# Redesigning a nanobody against a glycosyl transferase family 28 domain

The target is a glycosyl transferase family 28 C-terminal domain-containing protein from the Terrabacteria group.

Target sequence: MILVLLGTQNNSFHRLLEEVEKNIKNKTIQEEVIVQAGYTKFESKNMKIIDLMSKEELAEYQDKASLIITHGGVGSIISSIEKGKKVIAVPRKHEYGEHVNNHQIQIIKDFTDKGYIIGIENVEDLHDAIIKSKTFEPIKYQPNNSKMLKIIENFIENI

Starting nanobody, numbered sequentially along the chain: QVQLQESGGGLVQAGGSLRLSCAVSGSSLSNVIVDWYRQAPGKQRELVASLLFGVVPRYADSVKGRFTITRDNAKNTVYLQMNSLKPEDTAVYYCHALEFDDYTNLPKGDYWGQGTQVTVSS

In silico complex, binder last:
């Protein structure tokens, strides 16, 4: 199954779910899709929309996922990488009212550049990212890995 | 709201070992920076070790090679394994958590445990 993580914040990320819906309808996605929607309201016959997940439910879905499509929350990205999952990350953007700033863009770029995830800037690129994910070989998480250390140090320095 | 419960302190002879525990509730370890601080009588509180977002450990120079920070994700708990203890390691040890907002990627709160006494006799 594919897990979509939008977080639990007040701002909507409706734009991402519209793009996921398109990829289900065009058969790019043929697996079950489960969504942690948080505040985002979206009606679909093609996705299981869950507003609230417990920490335990979220971890269970992450363990079961074949692919995780997520917003650019550092916790969502790290917890998915730690479980050895393939991750597509899409930034929430200020210009669409999805975020108070654009801080998600940089963290997604840093994880992408180090080979941990497939980062895309535009939701329209989701189709190609899903196809790429089928052959993507993410860097495995290891404790004290210098690539992870550098990403986290850069994140802390720029907040 | 994040809450921290320390345990594992006590009295130990020099050269001995202790393991401190910090049980974190109210947030996942992937959303926090967990620090261990210590404060000896009459001294300033000092940073000993950190676990960044559950994945990156860091250590003060004074404890490198003797202390190891680890975690148990199922219990949402961080451990400080303290080996080769010296009398100068005697202090109250505090767990601290800096919680991040997964949406903003910014700090949203910091929290302290009550502390646990570690006493290393010569």
């Amino acid at each position: 199954m594919i897990l979509v993580l939008l977080g639990t914040q007040n701002n909507s990320f409706h734009r991402l779910l519209e793009e996921v819906e398109k990829n289900i309808k065009n058969k790019t996605i043929q697996e079950e899709v489960i969504v942690q929607a948080g505040y985002t309201k979206f009606e679909s016959k093609n996705m299981k929309i869950i507003d609230l997940m417990s920490k335990e439910e979220l971890a269970e879905y992450q363990d079961k996922a074949s692919l995780i499509i997520t917003h650019g929350g550092v916790g969502s990205i790290i917890s998915s990488i730690e479980k050895g999952k393939k991750v597509i990350a899409v930034p929430r953007k200020h210009e669409y009212g999805e975020h108070v700033n654009n801080h998600q863009i940089q963290i997604i770029k840093d994880f992408t550049d180090k080979g941990y995830i497939i980062g895309i800037e535009n939701v329209e690129d989701l189709h190609d990212a899903i196809i790429k994910s089928k052959t993507f070989e993410p860097i495995k998480y290891q404790p004290n890995n210098s690539k992870m250390l550098k990403i986290i140090e850069n994140f802390i320095e720029n907040i | 709201q994040v809450q921290l419960q320390e345990s594992g302190g006590g009295l130990v002879q020099a050269g001995g070992s202790l393991r401190l525990s910090c049980a974190v509730s109210g947030s996942s370890l992937s959303n926090v920076i967990v620090d261990w601080y210590r404060q000896a009588p009459g001294k300033q509180r000092e940073l000993v070790a950190s676990l960044l977002f559950g994945v990156v450990p860091r250590y003060a120079d004074s404890v490198k090679g003797r202390f190891t920070i680890t975690r148990d994700n199922a219990k949402n708990t961080v451990y400080l394994q303290m080996n080769s203890l010296k009398p100068e390691d005697t202090a109250v040890y505090y767990c601290h958590a800096l919680e991040f907002d997964d949406y903003t990627n910014l700090p949203k709160g910091d929290y302290w445990g009550q502390g646990t006494q570690v006493t290393v006799s010569s």

Every structure and outcome here reflects a computational prediction, not a measurement at the bench.

## p.Tyr103Ile

Tyr103, in the binder's CDR3, lies against target Gln9, Arg92 and His99 and hydrogen-bonds to Asn11 and the backbone of Glu98 and Val100. Swapping it for isoleucine is predicted to be neutral, so the starting sequence remains the working design. Ile103 still meets the first three residues but gives up those bonds, which suggests they are dispensable.

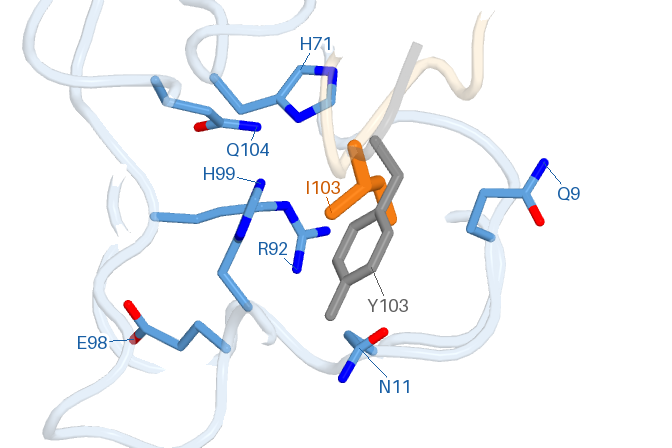
p.Tyr103Ile, with the old side chain gray, the new one orange, and target residues including Gln9, Arg92 and His99 blue. Dashes in these pictures mark polar contacts in a single prediction; the text follows the consensus of the predictions, so the two can differ.

## p.Arg58Glu

Arg58 in CDR2 forms a salt bridge with target Glu153. With glutamate here, the variant underperforms badly in silico. No reliable binding mode emerges, plausibly because an attractive charge pair becomes a repulsive one.

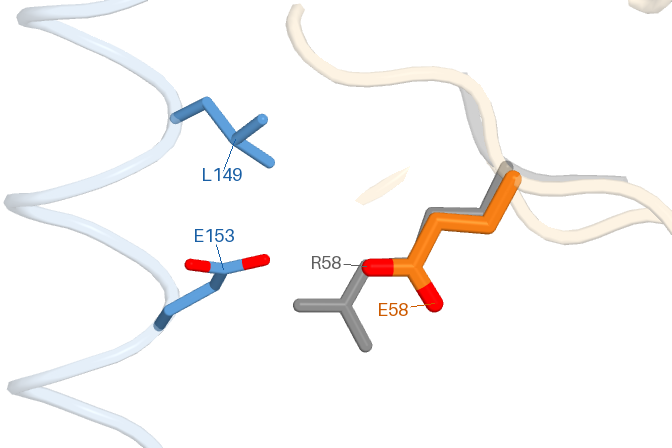
p.Arg58Glu overlaid on the earlier pose, near target Leu149 and Glu153.

## p.Phe53Trp, p.Val56Trp and p.Pro107Met

In CDR2, Phe53 touches target Ile78, Ile152 and Phe155, and Val56 touches Met148 and Leu149; CDR3's Pro107 rests on target Ile159. Together the swaps are predicted to be strongly deleterious. The nanobody cannot be placed with confidence. Two tryptophans may crowd this hydrophobic surface, though no single swap can be blamed.

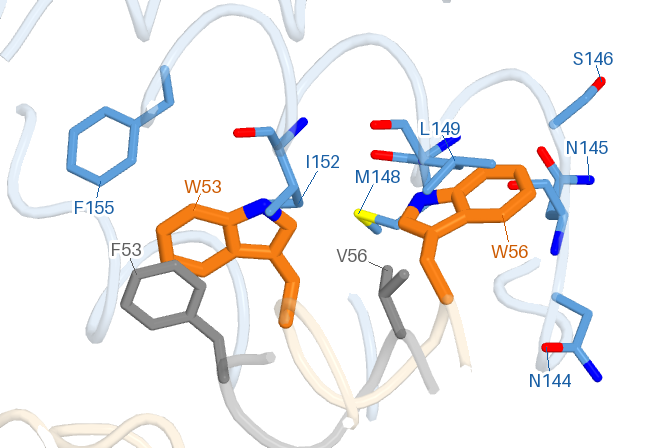
p.Phe53Trp and p.Val56Trp overlaid on the earlier pose, near target Met148, Leu149 and Ile152.

## p.Ile33Leu and p.Asp102Thr

Ile33 in CDR1 contacts target Ile156, while CDR3's Asp102 hydrogen-bonds to target His71, Ser76 and the backbone from Val74 to Ser76. This pair is expected to hurt greatly, and leaves the complex uncertain. A carboxylate suits the exposed amides at the start of a helix, so its loss is a likely cause, but Leu33 may contribute.

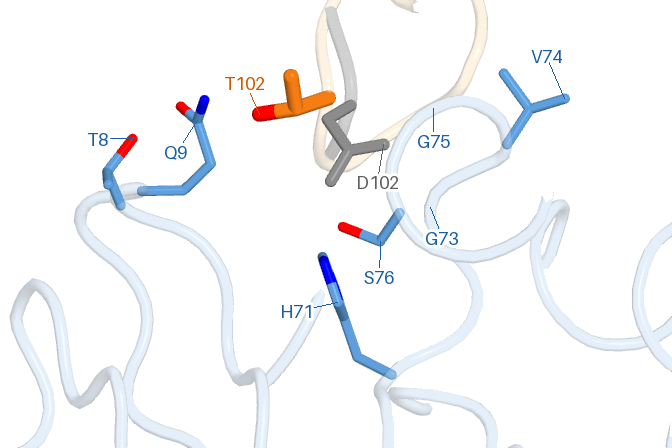
p.Asp102Thr overlaid on the earlier pose, near target His71 and Gly73 through Ser76.

## p.Tyr103Trp

Tryptophan replaces the CDR3 tyrosine that bonds to target Asn11, Glu98 and Val100. The variant scores below the working design. Trp103 touches target Gln9, Asn11 and His99 but loses those bonds and the Arg92 contact. Since isoleucine sheds the same bonds harmlessly, the larger ring's fit is the likelier problem.

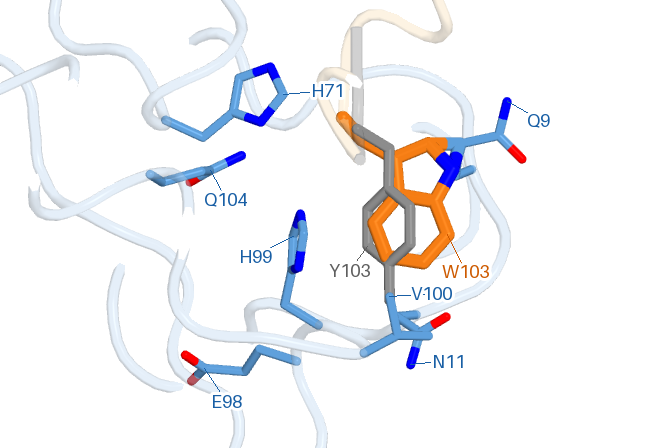
p.Tyr103Trp beside target Gln9, Asn11 and His99.

## p.Phe100Trp and p.Tyr103Thr

Both swaps fall in CDR3, where Phe100 leans on target Phe155 and Ile159, and Tyr103 on the loops around target His99. The modelled interaction gets stronger, and this becomes the working design. Trp100 also reaches target Val74 and Ile156, while Thr103 preserves the main-chain bonds to target His99 and Gln104. Either wider hydrophobic coverage or a more compact residue 103 could be responsible.

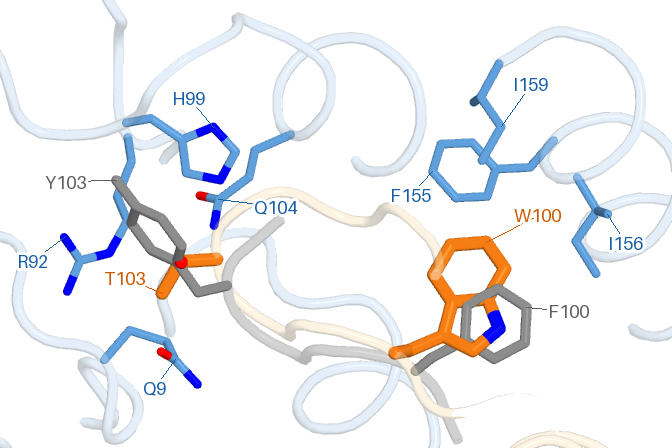
p.Phe100Trp and p.Tyr103Thr with target His99, Gln104, Phe155 and Ile159.

## p.Ser30Tyr and p.Gly54Asn

Ser30 in CDR1 only grazes target Gly75, and Gly54 in CDR2 has no consistent partner. The swaps make little predicted difference and are set aside. Tyr30 lies along target Ile78 and Ser79 and bonds to Glu82, which binder Asn54 just brushes. Binder Asn105 loses its packing against target Val74, perhaps offsetting the gain.

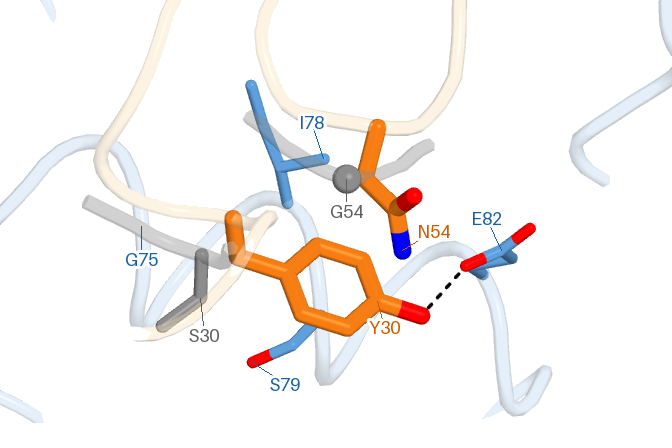
p.Ser30Tyr and p.Gly54Asn beside target Ile78, Ser79 and Glu82.

## p.Asn31Leu

Asn31 in CDR1 makes no lasting contact with the target. Leucine outperforms it in silico and is carried forward. Leu31 itself scarcely reaches target Gln9, but binder Asp102 gains hydrogen bonds to target His71 and the Val74 backbone. The benefit may be indirect, through better seating of CDR3.

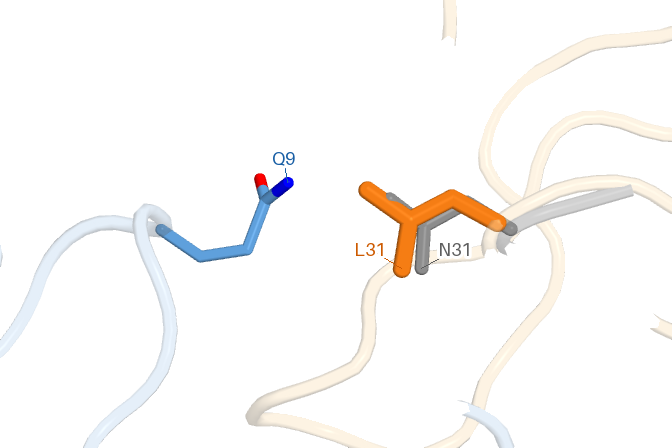
p.Asn31Leu beside target Gln9.

## p.Asn105Leu

CDR3's Asn105 hydrogen-bonds to the backbone of target Gly72 and Val74 and touches Phe155. The leucine variant scores far below the working design, with no dependable pose. Leucine is similar in size but lacks the amide, so it probably leaves those backbone groups unsatisfied.

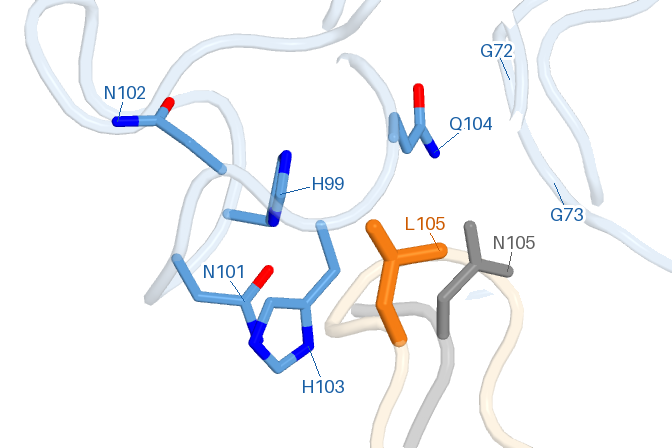
p.Asn105Leu overlaid on the earlier pose, near target Gly72, Gly73 and His103.

## p.Asp101Val

Asp101 in CDR3 sits against target Gln9. Valine is predicted to be highly deleterious, and the nanobody's placement becomes unclear. That modest contact hardly explains so large an effect; a branched, nonpolar residue might distort the loop beside binder Asp102.

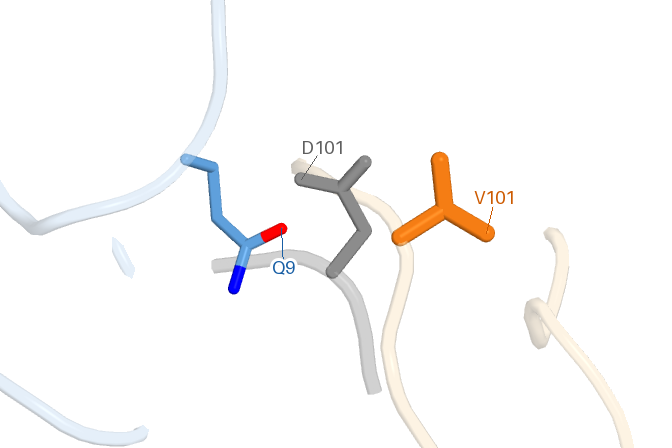
p.Asp101Val overlaid on the earlier pose, near target Gln9.

## p.Ile33Val

Valine trims a methyl group from CDR1's Ile33, which now only skims target Ile156. The modelled interaction gets much weaker. Val33 keeps that light touch, but other contacts disappear, including the bond from binder Asp102 to target His71. Ile33 may therefore help support the binding loops.

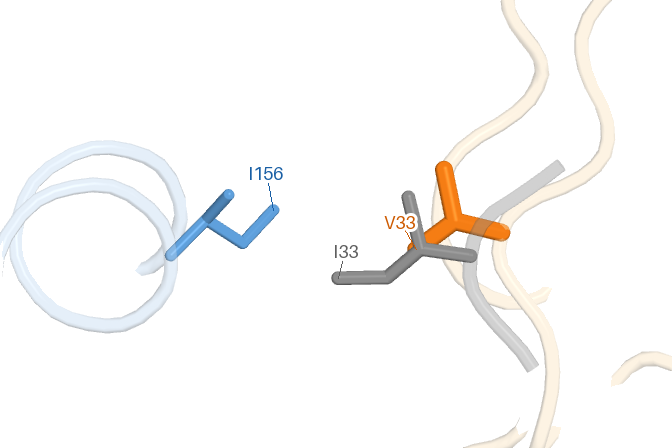
p.Ile33Val beside target Ile156.

## p.Leu52Ile

Leu52 in CDR2 lightly contacts target Leu149 and Ile152. Its isomer is expected to hurt severely. Ile52 actually sits more firmly on target Ile152, while binder Lys108 loses a bond to target Gln9. These contacts do not readily account for the size of the drop.

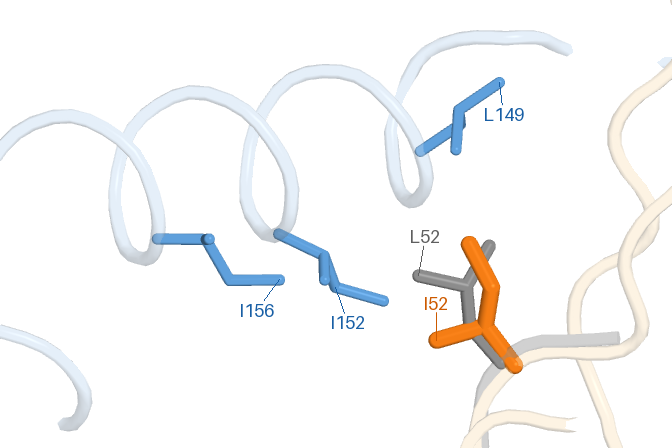
p.Leu52Ile beside target Leu149, Ile152 and Ile156.

## p.Ser30Tyr, p.Gly54Asn and p.Trp100Phe

The earlier pair returns at two positions with little target contact, alongside reversal of binder Trp100, which covers target Phe155, Ile156 and Ile159. The combination is predicted to be beneficial and becomes the working design. Tyr30 again bonds to target Glu82, and Phe100 retains target Phe155 and Ile159. Binder Ile33 and Phe53 now settle against target Ile156 and Phe155, respectively. The smaller ring may make room for them, but Leu31 has also arrived since the pair was first tried, so credit cannot be assigned.

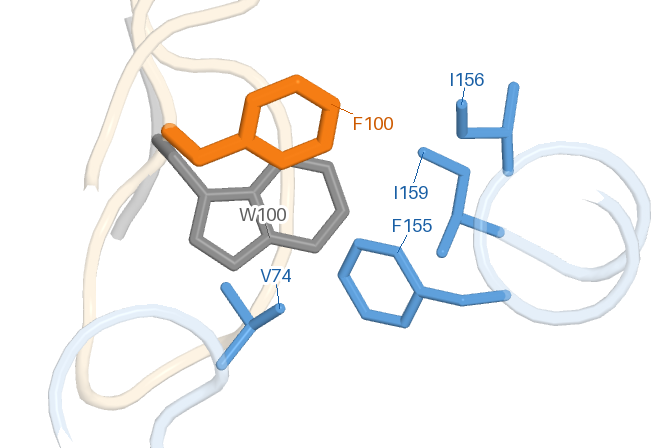
p.Trp100Phe among target Val74, Phe155, Ile156 and Ile159.

## p.Asn54Gly, p.Thr103Tyr and p.Asn105Asp

Binder Asn54 brushes target Glu82, Thr103 bonds through its main chain to target His99 and Gln104, and Asn105 holds the target backbone at Gly72 and Val74. This variant underperforms by a wide margin in silico. Tyr103 regains target Asn11 but loses the Gln104 bond, and Asp105 loses the Gly72 bond. Aspartate's side chain cannot donate to a backbone carbonyl, which may be part of the cost.

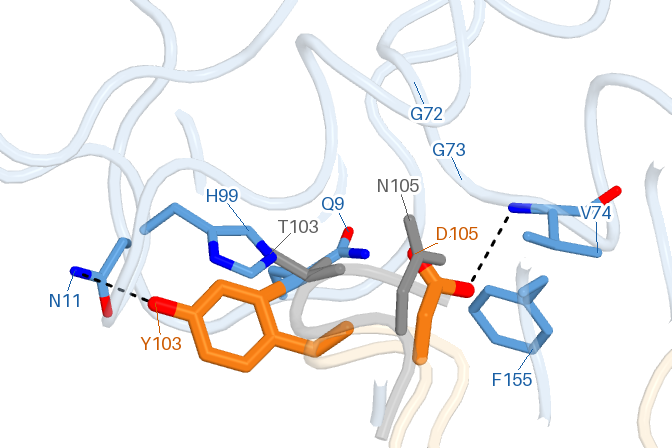
p.Thr103Tyr and p.Asn105Asp with target Asn11, Gly72, Val74 and His99.

## p.Asn54Gly and p.Thr103Asp

Binder Asn54, near target Glu82, again becomes glycine, while aspartate replaces Thr103 against target Gln9, Arg92 and His99. The modelled interaction weakens. Yet Asp103 adds a salt bridge to target Arg92 and hydrogen bonds to Gln9 and His71. Burying another charge beside binder Asp101 and Asp102 may cost more than it returns, although Gly54 could also matter.

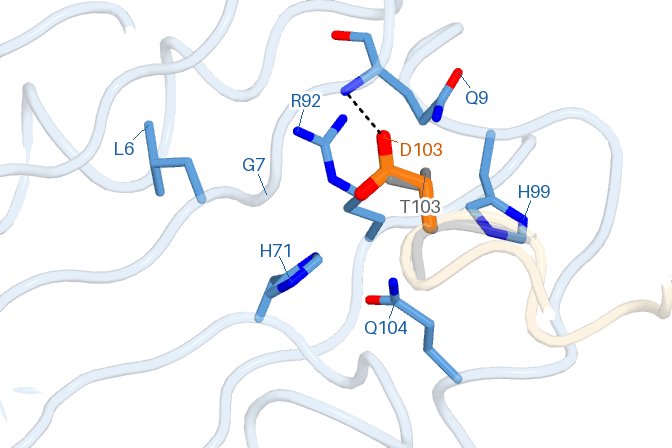
p.Thr103Asp beside target Gln9, His71 and Arg92.

## p.Phe53Trp

CDR2's Phe53 nestles among target Val74, Ile78, Ile152 and Phe155. Tried alone, tryptophan scores far below it. Trp53 touches the same residues, so the contacts offer no explanation; the pocket may simply fit the smaller ring better.

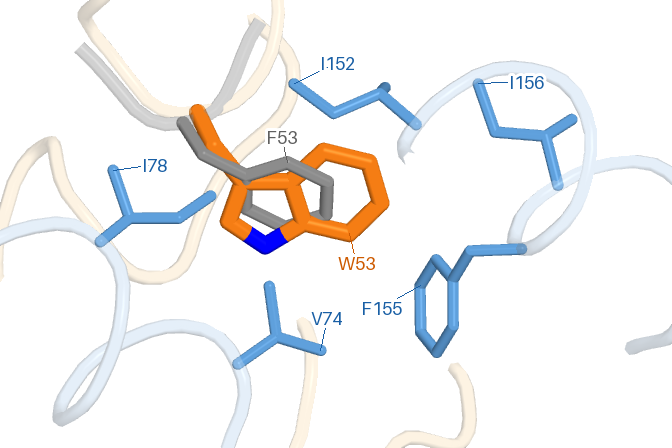
p.Phe53Trp among target Val74, Ile78, Ile152 and Phe155.

## p.Leu31Ala and p.Thr104Gln

Leu31 in CDR1 now rests on target Gly75, and CDR3's Thr104 touches target His99 and bonds to it through the main chain. The swaps are expected to hurt. Ala31 loses steady contact, Gln104 shifts to target Val100, and binder Asp102 drops its bonds to target His71 and Val74. That mirrors the gains seen with Leu31, though either swap could unsettle CDR3.

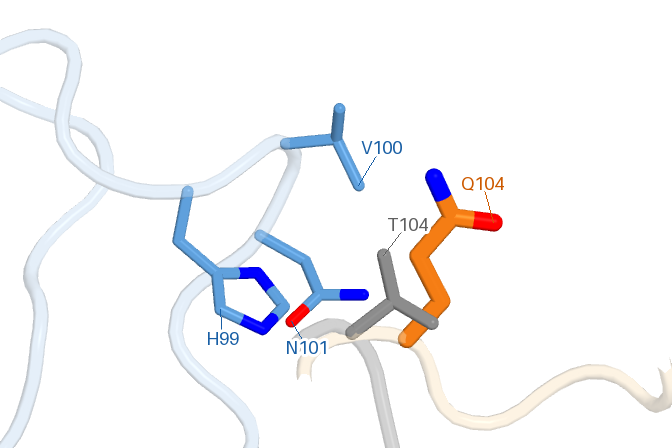
p.Thr104Gln beside target His99, Val100 and Asn101.

## p.Asn105Val and p.Leu106Phe

In CDR3, Asn105 bonds to target Gly72 and Val74, and Leu106 contacts target His103 and Ile159. The pair is predicted to be very deleterious, yielding no trustworthy complex. Losing the amide is a likely contributor, as in the other variants at 105, and Phe106 may add crowding.

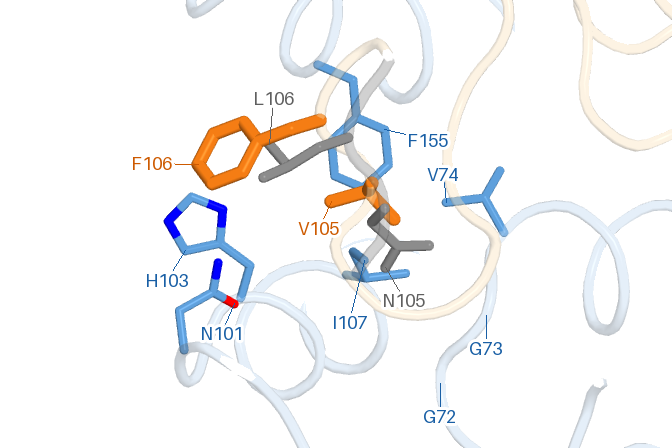
p.Asn105Val and p.Leu106Phe overlaid on the earlier pose, near target Gly72, Val74 and His103.

## The final design

The best design carries p.Ser30Tyr, p.Asn31Leu, p.Gly54Asn and p.Tyr103Thr. It scores far above the starting nanobody, and its interface is predicted with confidence.

Final sequence: QVQLQESGGGLVQAGGSLRLSCAVSGSSLYLVIVDWYRQAPGKQRELVASLLFNVVPRYADSVKGRFTITRDNAKNTVYLQMNSLKPEDTAVYYCHALEFDDTTNLPKGDYWGQGTQVTVSS

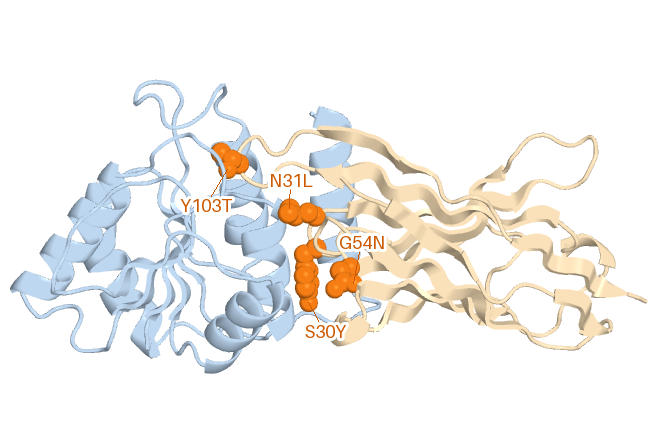
The final complex, with the target pale blue, the binder pale orange and the changed side chains as orange spheres.

## What this target wants from a binder

The predictions favor precise polar contacts from CDR3 to the target's His71 to Ser76 segment: a carboxylate at binder position 102 and an amide at 105, supported by Asp101 against target Gln9. Compact, uncharged threonine suits position 103, where tyrosine's extra hydrogen bonds appear unnecessary.

On the target's hydrophobic helical surface, they favor binder Ile33, Leu52 and Phe53, with an aromatic residue at 100. Binder Arg58 and framework Arg71 pair with target Glu153 and Glu82, although Arg71 is never varied. In CDR1, leucine is preferred at 31, while Tyr30 adds contact but shows a benefit only in combination.

The predictions argue against reversing the charge at 58, placing tryptophan at 53 or 103, and making 101 or 105 hydrophobic. Even conservative swaps at 33 and 52 are costly, and additional contacts alone do not ensure a stronger modelled interaction.